# Substitutions in a minibinder against an AsnC-family regulator

Target, an AsnC-family transcriptional regulator from Caulobacteraceae: MTTLTRKEHQLLDLLRQNARRTVSDLARDLNVSRPTLQNMLRKLEEVAIERYTVELKPSFSRTAIRAYVLLNRNPQKATEILEVIRRFPQVRYVCTVTGEFDVLVELQTDRYEDLEGILHGIEMLDGVERTQTYMVLGDRLMAEPAPREPA

Starting binder, 93 residues: GFEIRKLSDNEYLVRSKDGKMEIEVRKLEDGRFEVIVRYEGREYRLEISQPMKGPDSVIWLLRVDSEEKIPSSLLFQIWPALREFLREAGYLR

Here is the predicted structure of the unmutated complex.
């Protein structure tokens, strides 16, 4: 386990809130020089930050293609499979589960071609055996004839 | 596009305009939909369900088991057709 300093933890927290802040603003907030902050960022990117990404607004995300994949895999390839799955930019979450399946994957993309490629890629991974995919068809305000107020 | 025809209170037919794909949708007693896709002489079985119903969150899911061996390219033709079915039938905005 890599130990971070108190200021390195504070920097990580600031980035988790807003990763688009300038080096100058971050350095000022942490009371460090700009070169010191740049070195802290390099360390975090090496040992703590897997990737930078975006969180879309819910209203925009309703037009996105969302899916959840449950899969079984060969236990001897479990780590390799998880690492490959995590590299897809469209994978929002992956974890080990118990029950009939071994792994749960959450996917989101705005393009069918991306989702098709990811699903095929997961199914073809060495050691992935059975998959069950739940594609989101929609949410909220589904039954207009229902006697309910709109959200 | 797609042509959607209501066959009965619980049964719908969705057909592609080129006639190559036909989707039979049957509403089950528990509110799920059984989906049978016919394409190029093959038949695939899928399911539409809601994992949870709430006053502010109604999610519809298309469940696809890899054992059905449905081609990915066909799946992505089916997905928008089923969205349109849910909209036409009043289950989706």
């Amino acid at each position: 386990m890599t130990t971070l300093t108190r200021k390195e933890h504070q920097l990580l927290d600031l980035l988790r809130q807003n990763a688009r802040r300038t080096v100058s603003d971050l350095a000022r907030d942490l009371n460090v020089s700009r070169p010191t902050l740049q070195n802290m960022l390099r360390k975090l990117e090496e040992v703590a930050i897997e990737r930078y990404t975006v969180e879309l607004k819910p209203s925009f995300s309703r037009t996105a293609i969302r899916a959840y994949v449950l899969l079984n895999r060969n236990p001897q390839k479990a780590t390799e499979i998880l690492e490959v799955i995590r590299r897809f930019p469209q994978v929002r979450y992956v974890c080990t589960v118990t029950g009939e399946f071994d792994v749960l994957v959450e996917l989101q993309t705005d393009r069918y071609e991306d989702l098709e490629g990811i699903l095929h890629g997961i199914e073809m991974l060495d050691g992935v055996e059975r998959t069950q995919t739940y594609m989101v068809l929609g949410d909220r305000l589904m039954a207009e004839p229902a006697p309910r107020e709109p959200a | 596009g797609f042509e959607i025809r209501k066959l009965s209170d619980n049964e719908y037919l969705v057909r592609s305009k080129d006639g190559k794909m036909e989707i039979e949708v049957r509403k089950l007693e528990d509110g799920r939909f059984e989906v049978i896709v016919r394409y190029e002489g093959r038949e695939y079985r899928l399911e539409i369900s809601q994992p949870m119903k709430g006053p502010d969150s109604v999610i519809w899911l298309l469940r696809v088991d890899s054992e059905e061996k449905i081609p990915s390219s066909l799946l992505f033709q089916i997905w928008p057709a089923l969205r349109e079915f849910l909209r036409e039938a009043g289950y989706l905005r």

In the starting complex, the binder strand from Val58 to Asp65 pairs through its backbone with an extended stretch of the target running from Thr131 to Arg140. The binder's helix lies alongside, with Leu75, Phe76, Trp79 and Leu86 against a largely hydrophobic target surface that includes Tyr112, Met135 and Leu137.

All structures and outcomes here come from computation, and none from an experiment. Each mutant is compared with the parent, the best design up to that point, and all substitutions are in the binder.

## P55Y/S66Y

P55Y/S66Y seems not to matter for predicted binding, and the parent is kept. Binder loop residue 55 goes from grazing target Arg148 to having no stable contact. Binder Ser66 hydrogen-bonds to the backbone of target Thr131, whereas Tyr66 gives up those bonds and rests against target Glu123. The new contact may offset the loss.

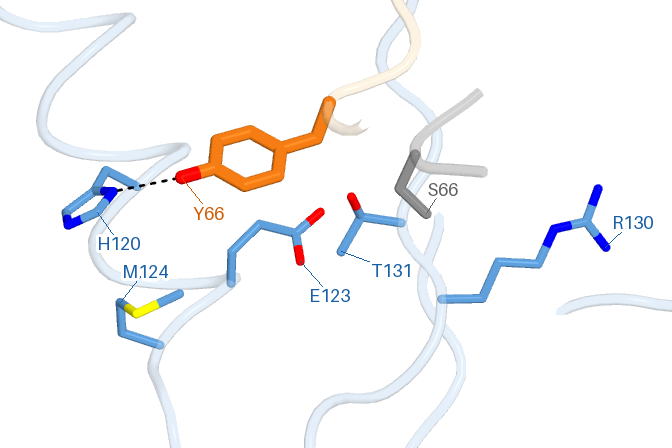
S66Y near target Glu123, Arg130 and Thr131, with the old side chain gray, the new one orange and target residues blue. Throughout, dashed lines are the polar contacts of just the one model drawn; the text goes by what most predictions agree on, which may be fewer bonds.

## W60Y/L61V

With W60Y/L61V in the pairing strand, the predicted outcome is an improvement, and this mutant becomes the parent. Binder Tyr60 retains the backbone hydrogen bonds to target Leu137 and Gly138, and Val61 sits against target Tyr134 and Val136 as leucine did. New packing appears nearby, including binder Ser57 on target Leu141. Valine's preference for β-strands may help, but the two contributions cannot be separated.

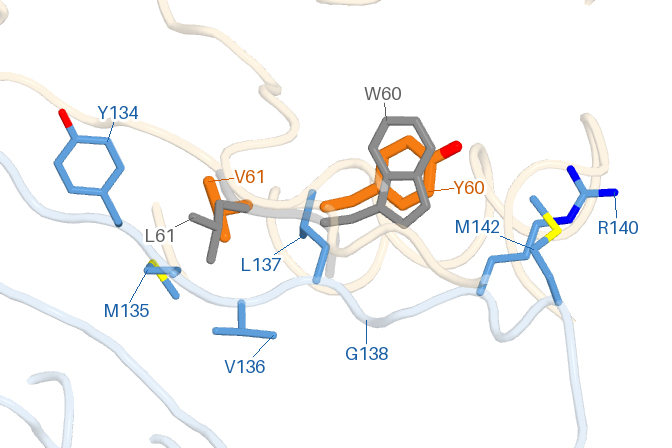
W60Y/L61V beside target residues Tyr134 to Gly138, Arg140 and Met142.

## D56E/V58H/V64D

The calculations indicate that D56E/V58H/V64D strongly disfavors complex formation, and the mutant is discarded. No reliable binding mode is found. In the parent, binder Asp56, Val58 and Val64 make backbone hydrogen bonds to target Met142, Arg140 and Thr133, respectively. Replacing two valines with polar residues, one of them charged, may destabilize the strand that presents these bonds.

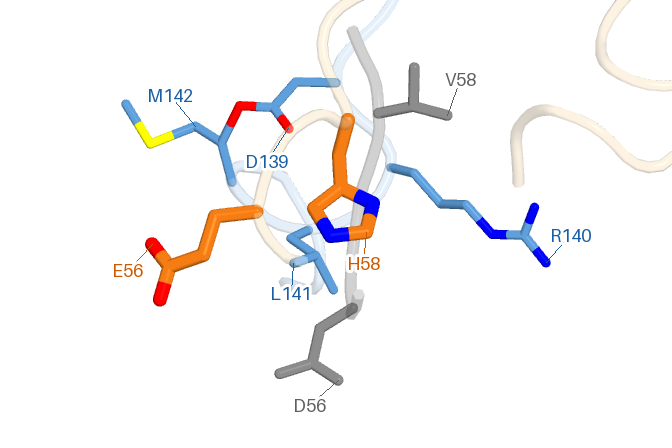
V58H and D56E with target Asp139, Arg140, Leu141 and Met142.

## L62M/V64Q/D65L

As modeled, L62M/V64Q/D65L appears to impair binding severely, so the parent stands. The mutant cannot be placed on the target with confidence. Binder Leu62 normally lies against target Leu137, while Asp65 forms a salt bridge with target Arg130 and a hydrogen bond with Gln132. Leucine at 65 can make neither polar interaction, and Val64 is again replaced, so there are several possible causes.

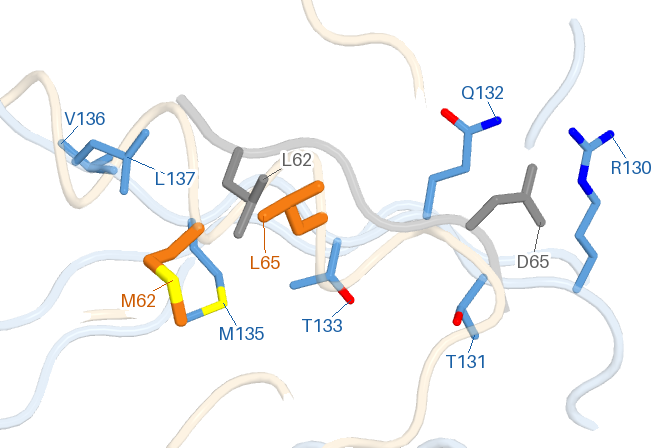
L62M and D65L, laid onto the parent's pose, near target Arg130, Gln132, Met135 and Leu137.

## V25A/A89R/L92I

The verdict on V25A/A89R/L92I is improved predicted binding, and all three substitutions are carried forward. Binder position 25 has no lasting target contact in either form, Arg89 just reaches target Pro147, and Ile92 keeps leucine's packing on target Gly138 and Asp139. The clearer additions lie elsewhere: binder Lys6 hydrogen-bonds to the backbone of target Pro150, and binder Tyr12 to target Glu149. Engagement of this C-terminal tail may underlie the gain.

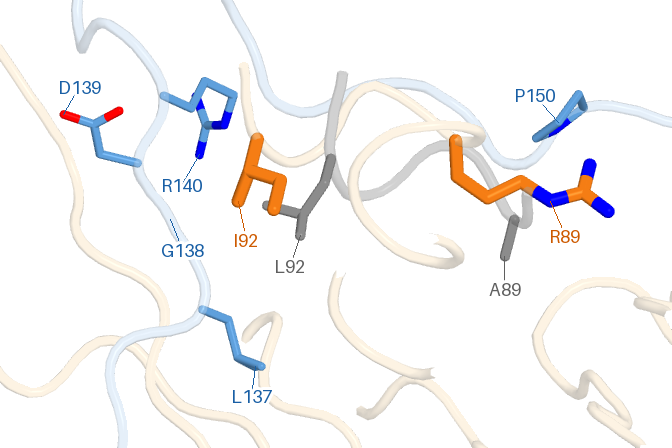
L92I and A89R with target Leu137 to Arg140 and Pro150.

## G90Y/I92R

G90Y/I92R seems to hurt predicted binding badly and is not retained. It yields no dependable complex. In the parent, binder Gly90 lies just within reach of target Arg140 and Pro147, and Ile92 covers target Gly138 and Asp139. Tyrosine may be unable to adopt the glycine's loop conformation, or arginine may be a poor replacement for a compact hydrophobic group, despite the nearby aspartate.

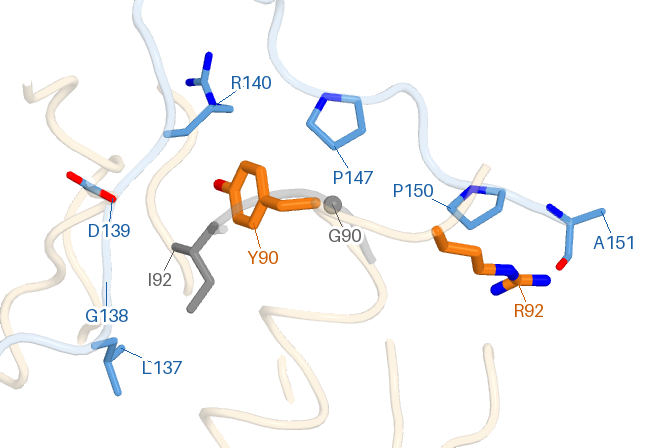
I92R and G90Y, laid onto the parent's pose, near target Gly138, Asp139, Arg140 and Pro147.

## R63K/L75Q/L86I

For R63K/L75Q/L86I, the computed result is a decline, leaving the parent in place. Binder Lys63 keeps the contact with target Tyr134 and adds one with Gln132. In the binder's helix, however, Gln75 only brushes target Met135 and Ile86 only brushes target Leu137, where both leucines had been well packed. Looser hydrophobic contact is the likely cost.

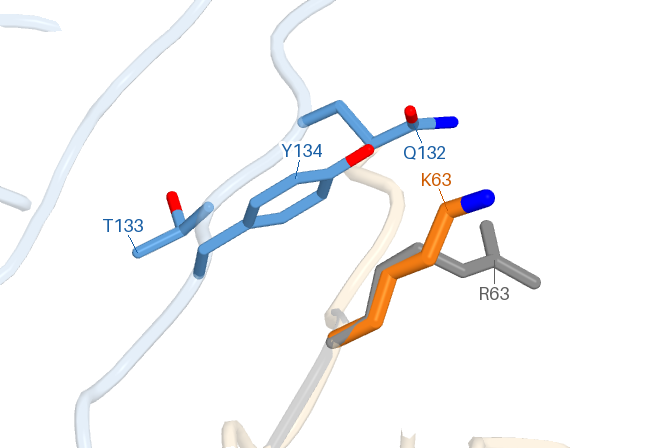
R63K beside target Gln132, Thr133 and Tyr134.

## S57E/Y60W/V64M

By calculation, S57E/Y60W/V64M strongly disfavors the complex, and it is dropped. Binder Glu57 brings a negative charge close to target Asp139. Restoring Trp60 preserves the backbone pairing but removes a hydrogen bond that Tyr60 makes to target Arg140 in the current parent. Binder Met64 adds packing on target Thr133 and Met135, yet binder Phe76 loses touch with target Leu115. Charge repulsion and a helix nudged by the longer methionine are both plausible explanations.

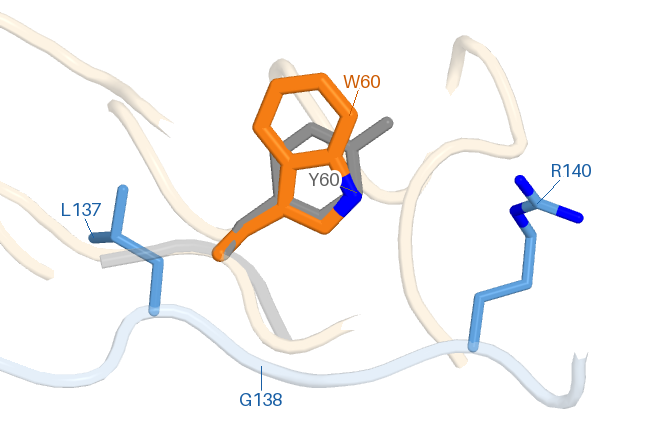
Y60W with target Leu137, Gly138 and Arg140.

## F76S/R89Y/I92L

In the model, F76S/R89Y/I92L appears to weaken binding greatly, and the parent is unchanged. Binder Phe76 sits among target Tyr112, Leu115, Glu116, Leu119 and Met135, whereas serine scarcely reaches Tyr112 and Glu116. Binder Leu92 packs as isoleucine did, Tyr89 finds no steady partner, and the Lys6 and Tyr12 contacts with the target's tail disappear. Vacating the phenylalanine site is probably the main loss.

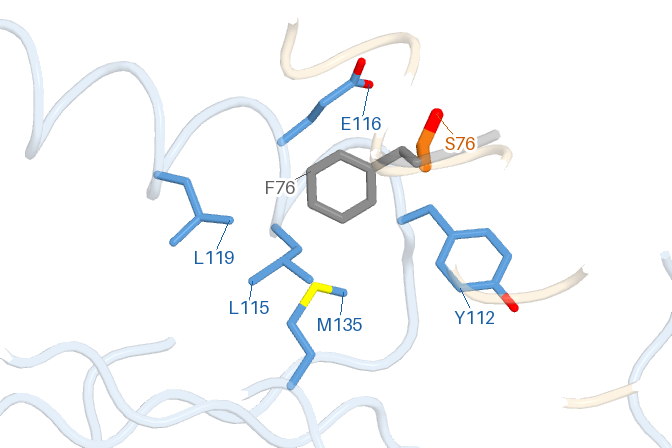
F76S among target Tyr112, Leu115, Glu116, Leu119 and Met135.

## M52Y/S72D

The assessment of M52Y/S72D is reduced predicted binding, so neither substitution is kept. Binder Met52 rests on target Tyr68, a contact that Tyr52 does not sustain. At binder position 72, aspartate replaces a lightly contacting serine and sets its charge against target Glu116, which is probably repulsive. The binder's contacts with target Glu149 and Pro150 are also lost.

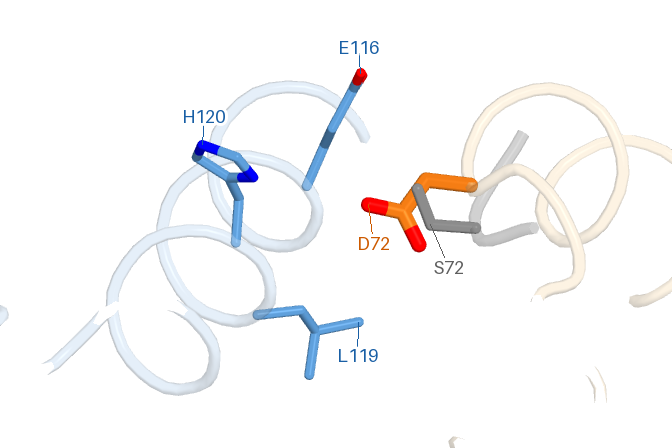
S72D near target Glu116, Leu119 and His120.

## R63Y/R93H

R63Y/R93H seems to hurt binding in the prediction and is set aside. Binder Tyr63 stays on target Tyr134 and gains a hydrogen bond to target Gln132. At the binder's C-terminus, His93 keeps the backbone bond to target Asp139 but loses arginine's salt bridge to that residue and its packing on target Leu141. The shorter, mostly neutral histidine may cost more than the tyrosine adds.

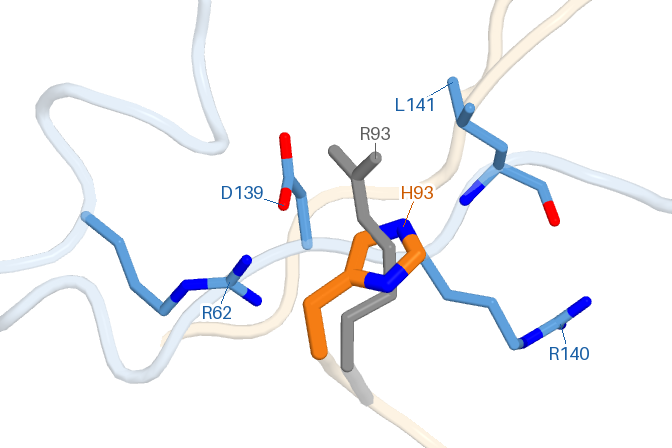
R93H with target Arg62, Asp139, Arg140 and Leu141.

## L75F/F76V

When L75F/F76V is introduced into the helix, the predicted outcome is a steep decline, and the parent is retained. Binder Phe75 contacts target Met135 as leucine did, but Val76 makes no lasting contact with the target. Hydrophobicity alone therefore seems insufficient at 76, and a ring at the neighboring position does not appear to compensate.

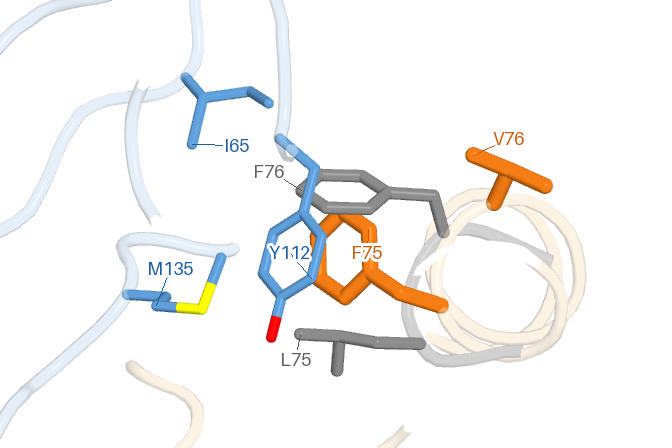
F76V and L75F near target Ile65, Tyr112 and Met135, with the old binder laid onto the new pose.

## F76Q/I92L/R93K

The calculations show F76Q/I92L/R93K to be highly unfavorable for complex formation, and it goes no further. Of the phenylalanine's target partners, binder Gln76 keeps only Tyr112. Binder Leu92 packs as before, while Lys93 leaves target Asp139 and Leu141 and merely grazes Glu144. Serine, valine and glutamine at 76 all accompany large losses, which suggests a need for the bulky ring, although none is tested alone.

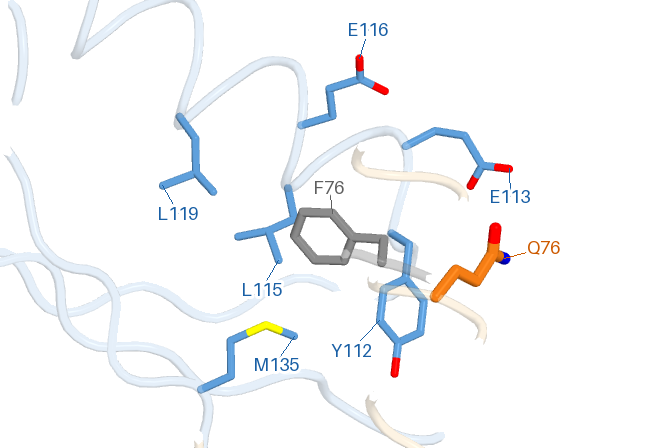
F76Q with target Tyr112, Glu113, Leu115, Glu116, Leu119 and Met135.

## M52E/L86A

The modeled effect of M52E/L86A is severely impaired binding, so the parent remains. No credible binding arrangement emerges. Glutamate puts a charge where binder Met52 lay against target Tyr68, and alanine is probably too short to replace binder Leu86 on target Leu137. Together with the Tyr52 and Ile86 mutants, this suggests that both hydrophobic contacts depend on side-chain shape and reach.

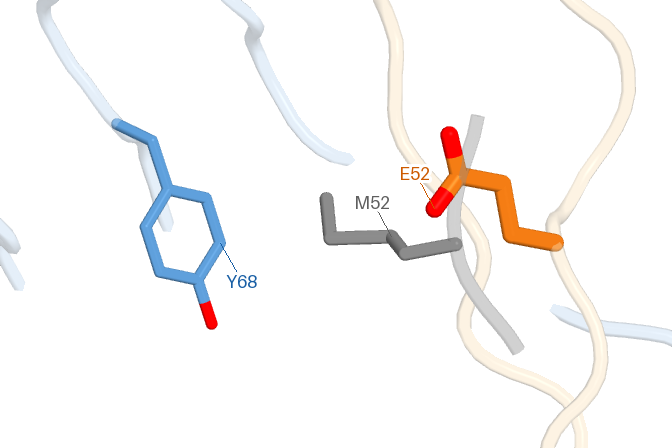
M52E, laid onto the parent's pose, beside target Tyr68.

## R63N/D65N/R83F

The verdict on R63N/D65N/R83F is sharply reduced predicted binding, and the mutant is rejected. Its position on the target is uncertain. Binder Asn65 lacks the charge for the salt bridge to target Arg130, and Asn63 has less length than arginine to lay against target Tyr134. The ring of binder Phe83 cannot reproduce arginine's hydrogen bond to the backbone of target Leu137. Any of these could contribute.

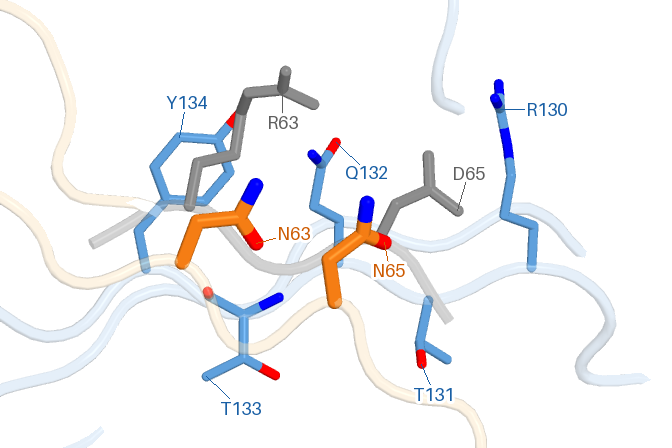
D65N and R63N along target residues Arg130 to Tyr134.

## P55F/D56I

P55F/D56I seems to lower predicted binding and is not adopted. Binder residue 55 still only skims target Met142, and Ile56 keeps the backbone hydrogen bond to it, so the direct contacts do not explain the result. The loop may shift, since binder Pro51 loses contact with target Tyr134 and binder Ser57 with target Asp139.

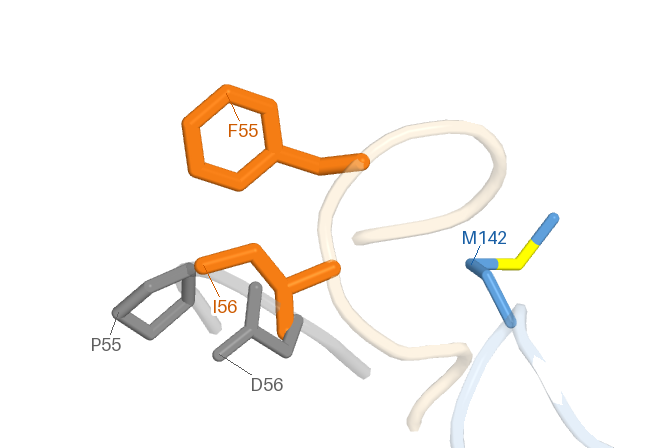
D56I and P55F near target Met142, with the old binder laid onto the new pose.

## E67R/W79F

With E67R/W79F, the computed outcome is an improvement, and both substitutions are kept. Binder Phe79 retains tryptophan's packing on target Tyr112, Met135 and Leu137. It loses the contact with target Ile65 and the hydrogen bond to the backbone of Val136, packing against that valine instead. Binder Arg67 lies against target Arg130 despite their like charges, and binder Tyr91 gains a backbone hydrogen bond to target Arg140. The smaller ring may seat the helix better, but neither substitution is tested separately.

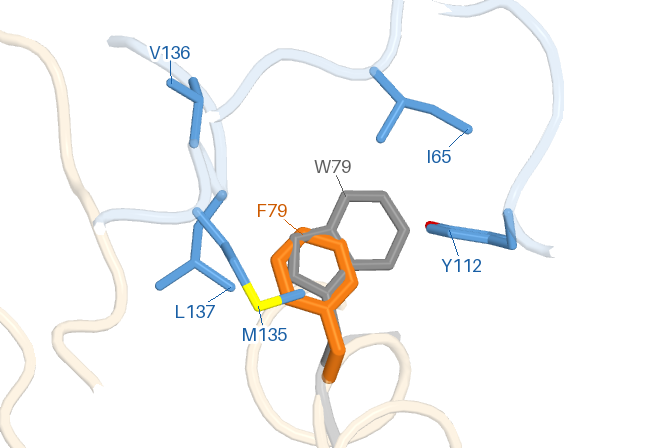
W79F among target Ile65, Tyr112, Met135, Val136 and Leu137.

## The final design

The best design overall carries V25A/W60Y/L61V/E67R/W79F/A89R/L92I. It is predicted to bind far better than the starting binder, and its interface is modeled with confidence.

Final sequence: GFEIRKLSDNEYLVRSKDGKMEIEARKLEDGRFEVIVRYEGREYRLEISQPMKGPDSVIYVLRVDSREKIPSSLLFQIFPALREFLRERGYIR

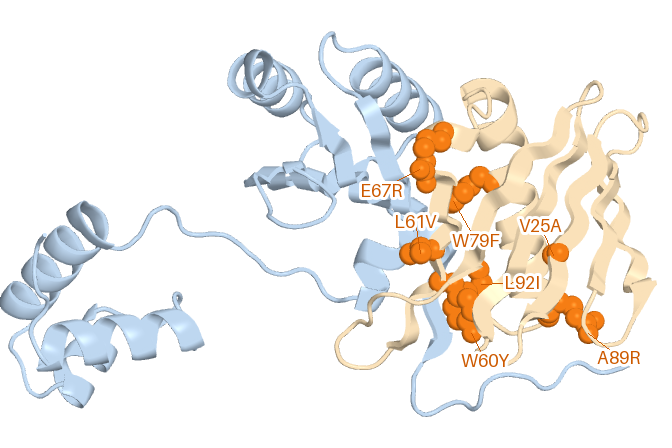
The final complex, with the target pale blue, the binder pale orange and the side chains that differ from the start shown as orange spheres.

## What the target wants from a binder

Because every mutant combines substitutions, preferences at single positions are inferences. The predictions favor a binder whose backbone, at residues 56 to 66, pairs with the target from Met142 to Thr131. Tyr60 and Val61 suit this strand. So does a small, β-branched valine at 64, since mutants with aspartate, glutamine or methionine there all fare much worse.

On the binder's helix, the predictions favor phenylalanine at 76, reaching target Tyr112, Leu115, Leu119 and Met135, and a second phenylalanine at 79. Leucines at 75 and 86 cover target Met135 and Leu137. In the binder's loops, methionine at 52 suits target Tyr68, and isoleucine at 92 suits target Gly138 and Asp139.

The favored polar contacts are binder Asp65 with target Arg130, binder Arg93 with target Asp139, and binder Arg83 with the backbone of target Leu137. The predictions argue against removing these, against small or polar residues at the hydrophobic positions, against crowding the loop at Gly90, and against acidic residues at 57 or 72, next to target Asp139 and Glu116. Like charges are not always prohibitive, as binder Arg67 beside target Arg130 shows, and extra contacts at one position do not guarantee better predicted binding.